# Side-chain substitutions in a minibinder against an Mrr domain protein

The target is a restriction endonuclease type IV Mrr domain-containing protein from Chloroflexota.

Target sequence: MPSTRELCQLARQAGYEVIGEQQIRTNRWLLTLRDAEHAELLVLVQARRLVVAADVQDLAELVQLRRASRGILLVYGGTFSPAAQRTLAELPGAPLQLCGALPPAAPPAPDERIKVVAPHPIG

Starting binder sequence: SRLERIVRLFERLGGGPDVRRFFIDILARYVEEDPEEAERALRRLEERAGNDRRFRRELKRLIQRARRRRREAAQ

Predicted structure:
């Protein structure tokens, strides 16, 4: 079971600025972060075996009400139910992700540009 | 509606002090944008505030601000 402090440290290690943290339950947190582009995002953390459709709906509503740029539903030590995955698919315009670990705040290194510019076997 | 979503989400999140502050911040923005809807949401949360005097005081302050904004918009 992670602590609020550990979750904030994980977010900072992934490159986010932590601008708010609220522990909702013993196993549920809401983090307000800023990414490398200075955009605000919400992370709803669930330390439980199964994350369900209602959790996706809660995050979608939180993102909309807060006017955050996007949301991440983070499962810690568990999985997402088929209903949760289906609920996300039914919200195709919603800027949400379901994750088992926080993605990096910054995009990958610019080797994408090198691959496009270097037609010869790479090296 | 947005009002129903705000109230439902508040109840699902348990209404603790950190959650209450999060919702106060959201509703303060809505007072400036849509004072009528904000006042309705604030009144519904006030009904659910129970014995939390600080939360009730914050809600009453925002309700009065929403009423002021509504009067200004009518001019």
């Amino acid at each position: 079971m992670p602590s609020t402090r550990e979750l904030c440290q994980l977010a900072r290690q992934a490159g986010y600025e932590v601008i708010g943290e609220q522990q909702i339950r013993t196993n549920r947190w809401l983090l307000t972060l800023r990414d490398a582009e200075h955009a605000e995002l919400l992370v709803l953390v669930q330390a439980r075996r199964l994350v369900v459709a209602a959790d996706v709906q809660d995050l979608a509503e939180l993102v909309q009400l807060r006017r955050a740029s996007r949301g991440i539903l983070l499962v810690y030590g568990g999985t997402f139910s088929p209903a949760a995955q289906r609920t996300l698919a039914e919200l195709p315009g919603a800027p949400l992700q379901l994750c088992g670990a926080l993605p990096p705040a910054a995009p990958p290194a610019p080797d994408e540009r090198i691959k496009v510019v270097a037609p010869h076997p790479i090296g | 509606s947005r009002l129903e979503r705000i109230v439902r989400l508040f109840e699902r999140l348990g209404g603790g002090p950190d959650v209450r502050r999060f919702f106060i911040d959201i509703l303060a923005r809505y007072v400036e944008e849509d004072p009528e809807e904000a006042e309705r949401a604030l009144r519904r949360l006030e009904e659910r505030a129970g014995n939390d005097r600080r939360f009730r005081r914050e809600l009453k302050r925002l309700i009065q601000r929403a009423r002021r904004r509504r009067r200004e918009a009518a001019q």

None of these binders was made or assayed, and all structures and outcomes are computed predictions.

## 1. Asp18 to Glu

Binder Asp18, in helix 2, rests against target Gln22. With Glu in its place, the design ranks about the same, and the starting sequence remains the incumbent. Glu18 touches the same residue, so the extra methylene apparently brings the acid no useful new partner.

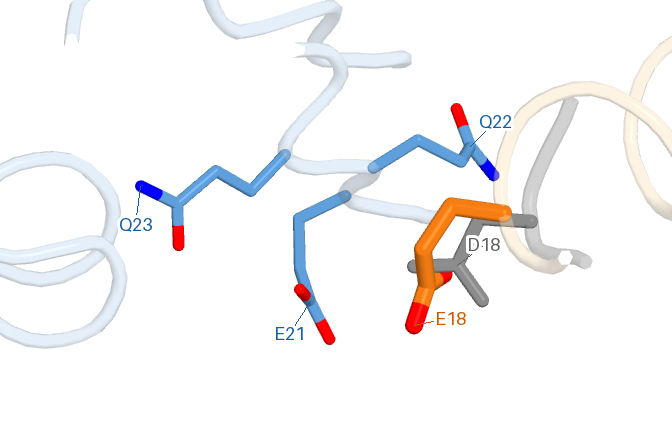
Asp18 to Glu, with the old side chain in gray, the new one in orange, and target Glu21, Gln22 and Gln23 in blue. The close-ups each come from a single predicted structure, whose polar contacts are dashed; the text goes by what most predictions agree on, which may be fewer bonds.

## 2. Arg5 to Leu, Arg8 to Tyr, Leu9 to Ile and Asp18 to Leu

In binder helix 1, Arg5 hydrogen-bonds to target Gln64, Arg8 forms a salt bridge with target Glu61, and Leu9 lies against target Asp58, Glu61 and Leu62. Binder Asp18 meets target Gln22. Replacing all four is computed to be strongly unfavorable, and the incumbent stays. The variant cannot be placed reliably on the target. Lost polar bonds and a β-branched residue at position 9 are plausible causes, but their effects cannot be separated.

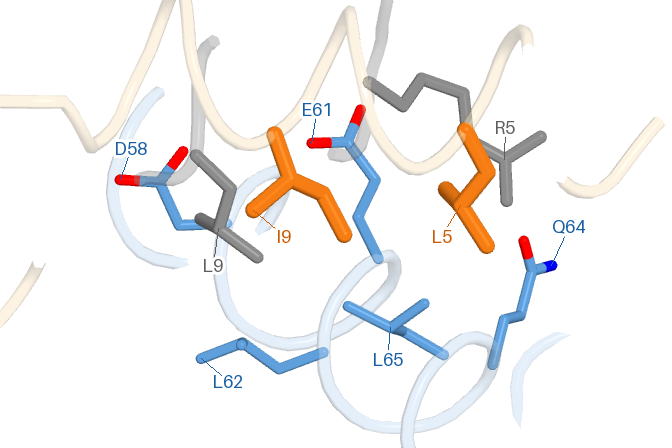
Leu9 to Ile and Arg5 to Leu, with target Asp58, Glu61, Leu62, Gln64 and Leu65.

## 3. Phe23 to Asn and Ile26 to Ala

Both positions belong to binder helix 2, where Phe23 has no persistent target contact and Ile26 touches target Leu65 and Arg66. The pair ranks far worse and is dropped. No dependable binding mode emerges. Removing so much nonpolar bulk may undermine the interface, the binder's own packing, or both.

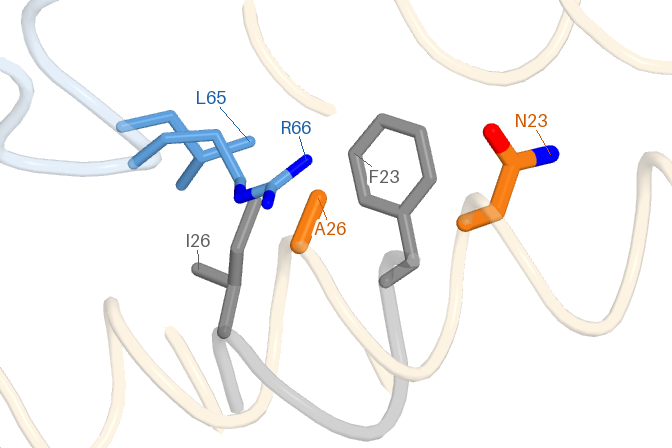
Ile26 to Ala and Phe23 to Asn, beside target Leu65 and Arg66.

## 4. Arg29 to His

Binder Arg29, in helix 2, hydrogen-bonds to the backbone of target Arg66 while sitting near that residue's positive charge. His ranks worse here, so Arg is retained. The modelled placement is uncertain. A mostly neutral His should ease the repulsion but may be too short for the hydrogen bond, and there are no reliable contacts to explain the net loss.

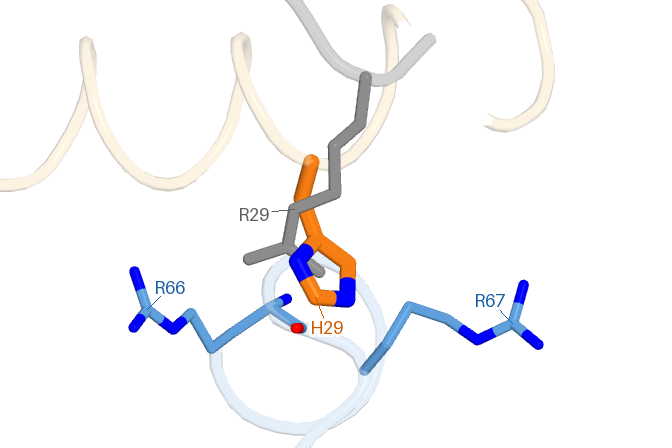
Arg29 to His, with target Arg66 and Arg67.

## 5. Arg8 to Met, Leu13 to Ala, Phe22 to Gly and Tyr30 to Phe

Binder Arg8 pairs with target Glu61, and binder Leu13 touches target Ile24. In binder helix 2, Phe22 sits among target Gln22, Leu30, Leu42, Leu62 and Arg66, while Tyr30 contacts target Leu65 and Arg67 and hydrogen-bonds to the Leu65 backbone. This set ranks far worse than the incumbent and is discarded. The prediction settles on no clear complex. Gly22 is a natural suspect, since it vacates a largely hydrophobic pocket and tends to destabilize helices, but the other substitutions also remove interacting groups.

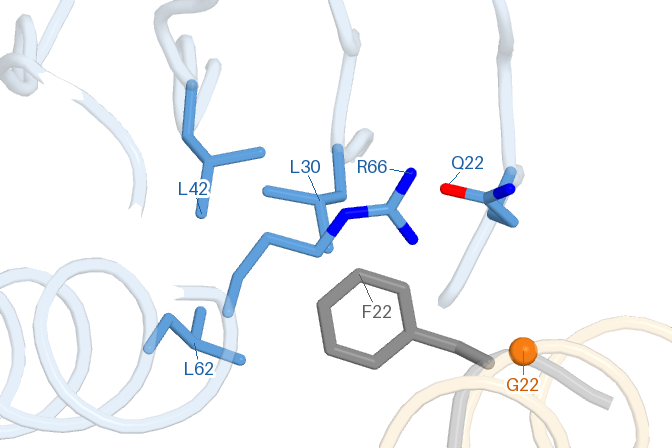
Phe22 to Gly, with the variant laid onto the earlier design's pose, among target Gln22, Leu30, Leu42, Leu62 and Arg66.

## 6. Gln75 to Leu

Gln75, the binder's C-terminal residue, makes no lasting contact with the target. The substitution is computed to be roughly neutral and is not kept. Leu75 finds no steady partner either, as expected for a position away from the interface.

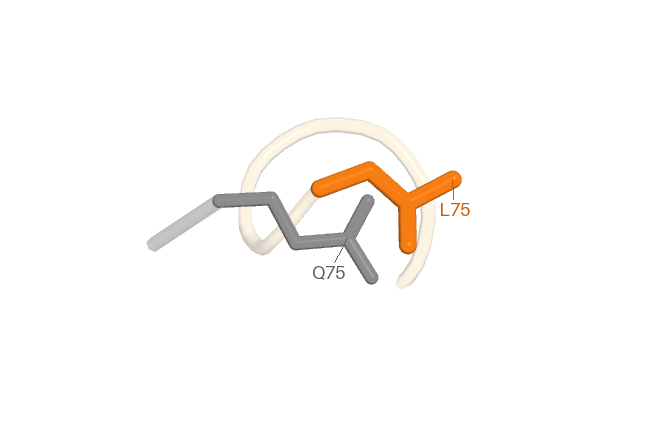
Gln75 to Leu, with no target residue near enough to be drawn.

## 7. Phe23 to Leu

This round changes only binder Phe23, which does not consistently touch the target. The variant ranks worse, leaving the incumbent in place. Its position on the target is poorly defined. Since even a hydrophobic replacement is costly, the aromatic ring may help hold the binder's helices in shape, although interface contacts cannot establish this.

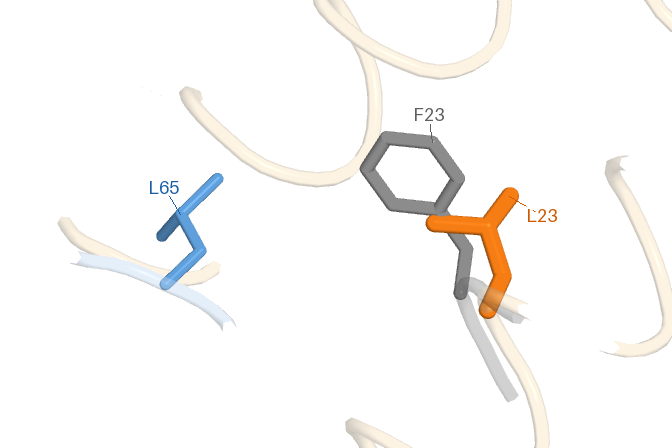
Phe23 to Leu, with target Leu65.

## 8. Ile6 to Leu and Leu9 to Phe

In binder helix 1, Ile6 leans on target Leu65, and Leu9 on target Asp58, Glu61 and Leu62. Together the substitutions are computed to be unfavorable, and neither is adopted. No trustworthy arrangement is predicted. Both sites stay hydrophobic, which suggests a problem of shape at one or both.

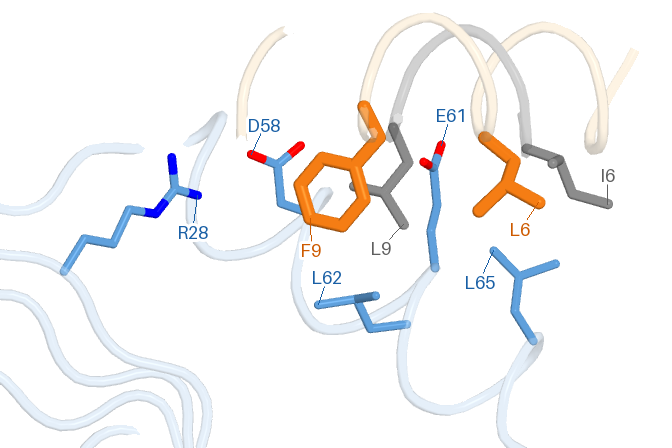
Leu9 to Phe and Ile6 to Leu, with target Arg28, Asp58, Glu61, Leu62 and Leu65.

## 9. Arg12 to Lys and Val19 to Met

Binder Arg12, in helix 1, forms a salt bridge with target Asp58, and binder Val19, in helix 2, touches target Ile24. The variant ranks far better and becomes the incumbent. Lys12 keeps the salt bridge and also lies against Asp58, while Met19 reaches target Gln22 and Leu30 as well as Ile24. Binder Leu9 loses contact with target Leu62, and binder Leu13 with target Ile24. The long, flexible Met probably covers the target's strands more fully than Val, and Lys may fit more closely, but neither substitution is tested alone.

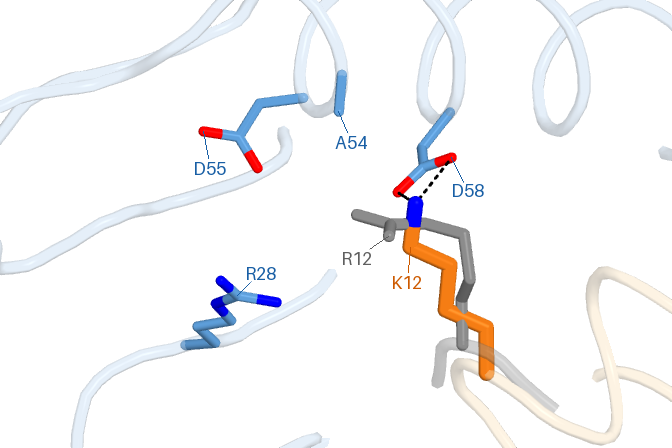
Arg12 to Lys, with target Arg28, Ala54, Asp55 and Asp58.

## 10. Gly16 to Thr

Binder Gly16 lies in the loop between helices 1 and 2, without a stable target contact. Thr is computed to be favorable and is carried forward. It hydrogen-bonds to the backbone of target Gln23 and rests against target Ile24. Thr offers both a hydroxyl and a methyl group, which likely suits a strand that presents polar backbone beside a nonpolar side chain.

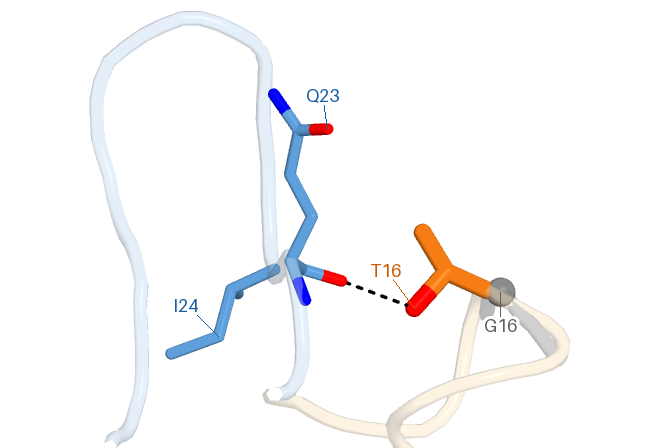
Gly16 to Thr, beside target Gln23 and Ile24.

## 11. Ile6 to Val and Ile26 to Gly

Both binder isoleucines touch target Leu65, and Ile26 also meets target Arg66. The shortened pair ranks worse and is set aside. Val6 has no steady contact, and Gly26 only grazes Leu65. Binder Phe22, Phe23 and Leu27 now meet Leu65 while binder Arg2 and Leu9 leave it, and binder Thr16 loses target Ile24. The binder seems to shift around the missing bulk without fully making up for it.

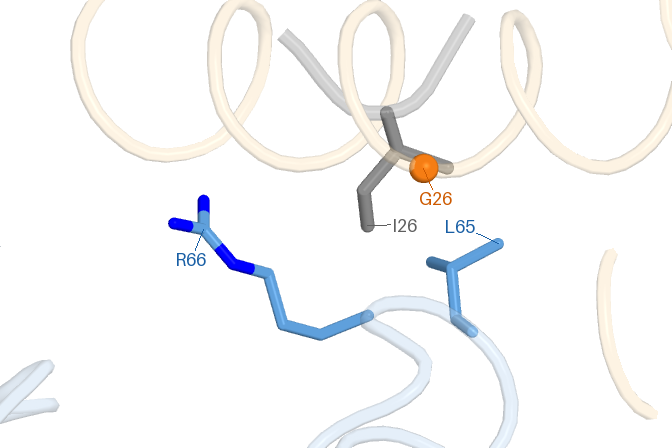
Ile26 to Gly, with target Leu65 and Arg66.

## 12. Asp18 to Glu

In the present incumbent, Asp18 touches target Gln22 and also hydrogen-bonds to the backbone of target Gln23. Glu again leaves the ranking essentially unchanged, so Asp stays. Glu18 keeps only the Gln22 contact, and binder Leu9 loses one with target Leu65. The backbone hydrogen bond from position 18 therefore appears dispensable.

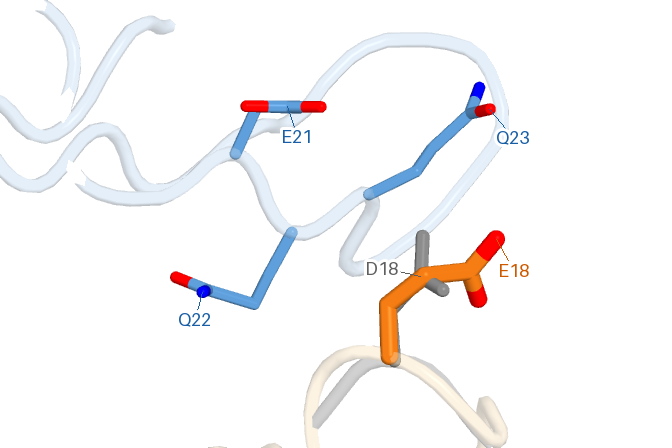
Asp18 to Glu, alongside target Glu21, Gln22 and Gln23.

## 13. Lys12 to Arg, Met19 to Trp, Phe22 to Trp and Ile26 to Tyr

Binder Lys12 pairs with target Asp58, and binder Met19 covers target Gln22, Ile24 and Leu30. Further along binder helix 2, Phe22 occupies the leucine-lined pocket and Ile26 touches target Leu65 and Arg66. The combination is computed to be highly unfavorable, and the incumbent holds. No well-defined complex is obtained. Three enlarged side chains on one helix face may overcrowd the site, though the return to Arg12 could also contribute.

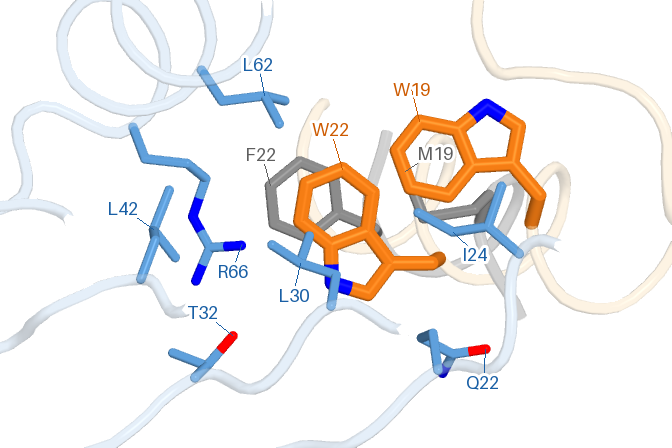
Phe22 to Trp and Met19 to Trp, with target Gln22, Ile24, Leu30, Thr32, Leu42, Leu62 and Arg66.

## 14. Arg2 to Ile, Thr16 to Ile, Asp18 to Glu and Ile26 to Thr

Binder Arg2, in helix 1, touches target Leu65 and lies near the like charge of target Arg67. Binder Thr16 and Asp18 both bond to the target Gln23 backbone, and binder Ile26 meets target Leu65 and Arg66. The variant ranks far worse and is not retained.

Ile2 merely brushes Leu65, and Thr26 keeps only Arg66. Ile16 and Glu18 still touch target Ile24 and Gln22, respectively, but both backbone bonds disappear. The salt bridge to target Glu61 passes from binder Arg8 to Arg5. Binder Leu9 loses Glu61, binder Leu13 loses target Leu62, and binder Tyr30 gains target Arg67. Since Glu18 alone is neutral, the lost Thr16 bond and thinner cover of Leu65 are likelier causes, though neither is isolated.

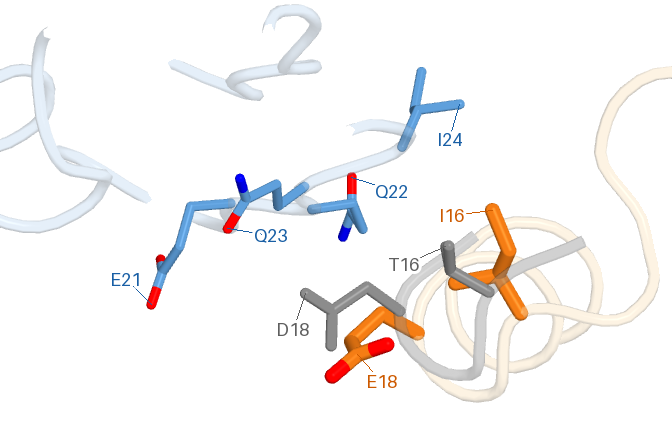
Asp18 to Glu and Thr16 to Ile, with target Glu21, Gln22, Gln23 and Ile24.

## 15. Leu3 to Ala, Asp18 to Glu, Arg29 to Leu and Leu45 to Met

Binder Leu3, in helix 1, and Leu45, in helix 3, have no regular target partners. Binder Asp18 engages target Gln22 and Gln23, and binder Arg29 bonds to the backbone of the like-charged target Arg66. This set ranks better, and all four substitutions enter the incumbent.

Ala3 and Met45 remain off the interface, Glu18 keeps only Gln22, and Leu29 scarcely reaches Arg66. Binder Arg5 gains a salt bridge to target Glu61 and contact with target Leu65, which binder Arg2 and Leu9 lose. Binder Tyr30 settles against target Arg67. Relief of charge repulsion may help, but it cannot be the whole explanation, because His29 ranks worse in round 4. Leu's greater helix propensity or the accompanying substitutions could account for the difference.

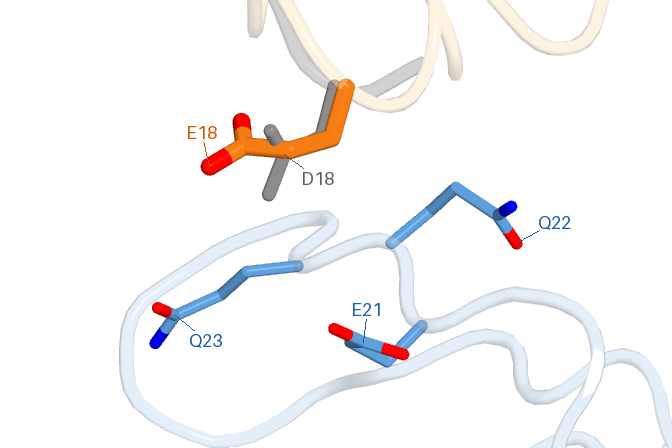
Asp18 to Glu, shown with target Glu21, Gln22 and Gln23.

## 16. Leu9 to Phe

Binder Leu9 sits against the target helix at Asp58, Glu61 and Leu62. On its own, Phe is computed to be strongly unfavorable, so Leu stays. The ring touches the same residues, but binder Lys12 no longer lies closely against Asp58, and binder Thr16 loses target Ile24. The larger side chain may act as a wedge that loosens neighboring contacts, which would also fit round 8.

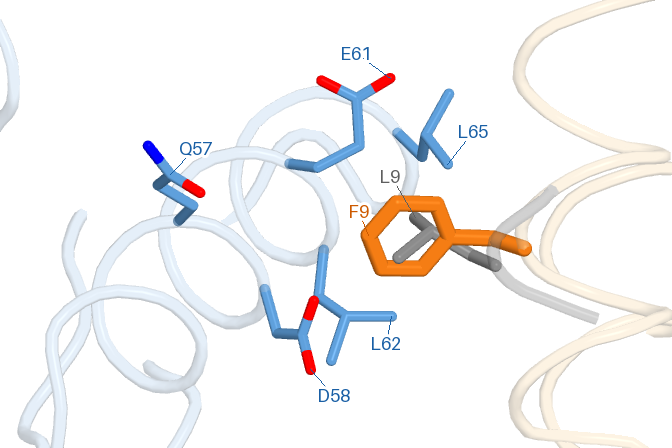
Leu9 to Phe, with target Gln57, Asp58, Glu61, Leu62 and Leu65.

## The resulting design

The best design is the incumbent from round 15, which ranks far better than the start and has a confidently predicted interface. It carries Leu3 to Ala, Arg12 to Lys, Gly16 to Thr, Asp18 to Glu, Val19 to Met, Arg29 to Leu and Leu45 to Met.

Final binder sequence: SRAERIVRLFEKLGGTPEMRRFFIDILALYVEEDPEEAERALRRMEERAGNDRRFRRELKRLIQRARRRRREAAQ

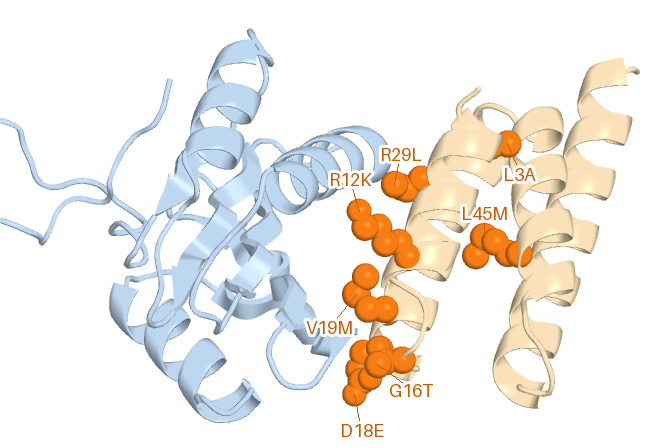
The whole final complex, with the target in pale blue, the binder in pale orange, and side chains that differ from the start as orange spheres.

## What the predictions favor

The predictions favor a closely fitted hydrophobic center. Binder Phe22 fills the pocket lined by target Leu30, Leu42 and Leu62, and a flexible Met19, introduced together with Lys12, covers target Gln22, Ile24 and Leu30. Medium-sized aliphatic residues at binder positions 6, 9, 13 and 26 follow the target helix from Asp58 to Arg66.

Around this center, the favored side chains complement the target's polar groups. Binder Arg5 and Lys12 pair with target Glu61 and Asp58, and binder Glu33 with target Arg67. Binder Thr16 and Tyr30 hydrogen-bond to the target backbone at Gln23 and Leu65, with Thr16 the only gain traced to a single substitution. Binder position 18 accepts either acid, and position 29 accepts Leu in the combination tried.

The single substitutions to avoid are Leu9 to Phe, Arg29 to His and Phe23 to Leu, the last despite its lack of steady target contact. The combined rounds also argue, less specifically, against shrinking binder residues 6, 22 and 26, crowding helix 2 with larger aromatics, or giving up the polar groups at positions 5 and 16.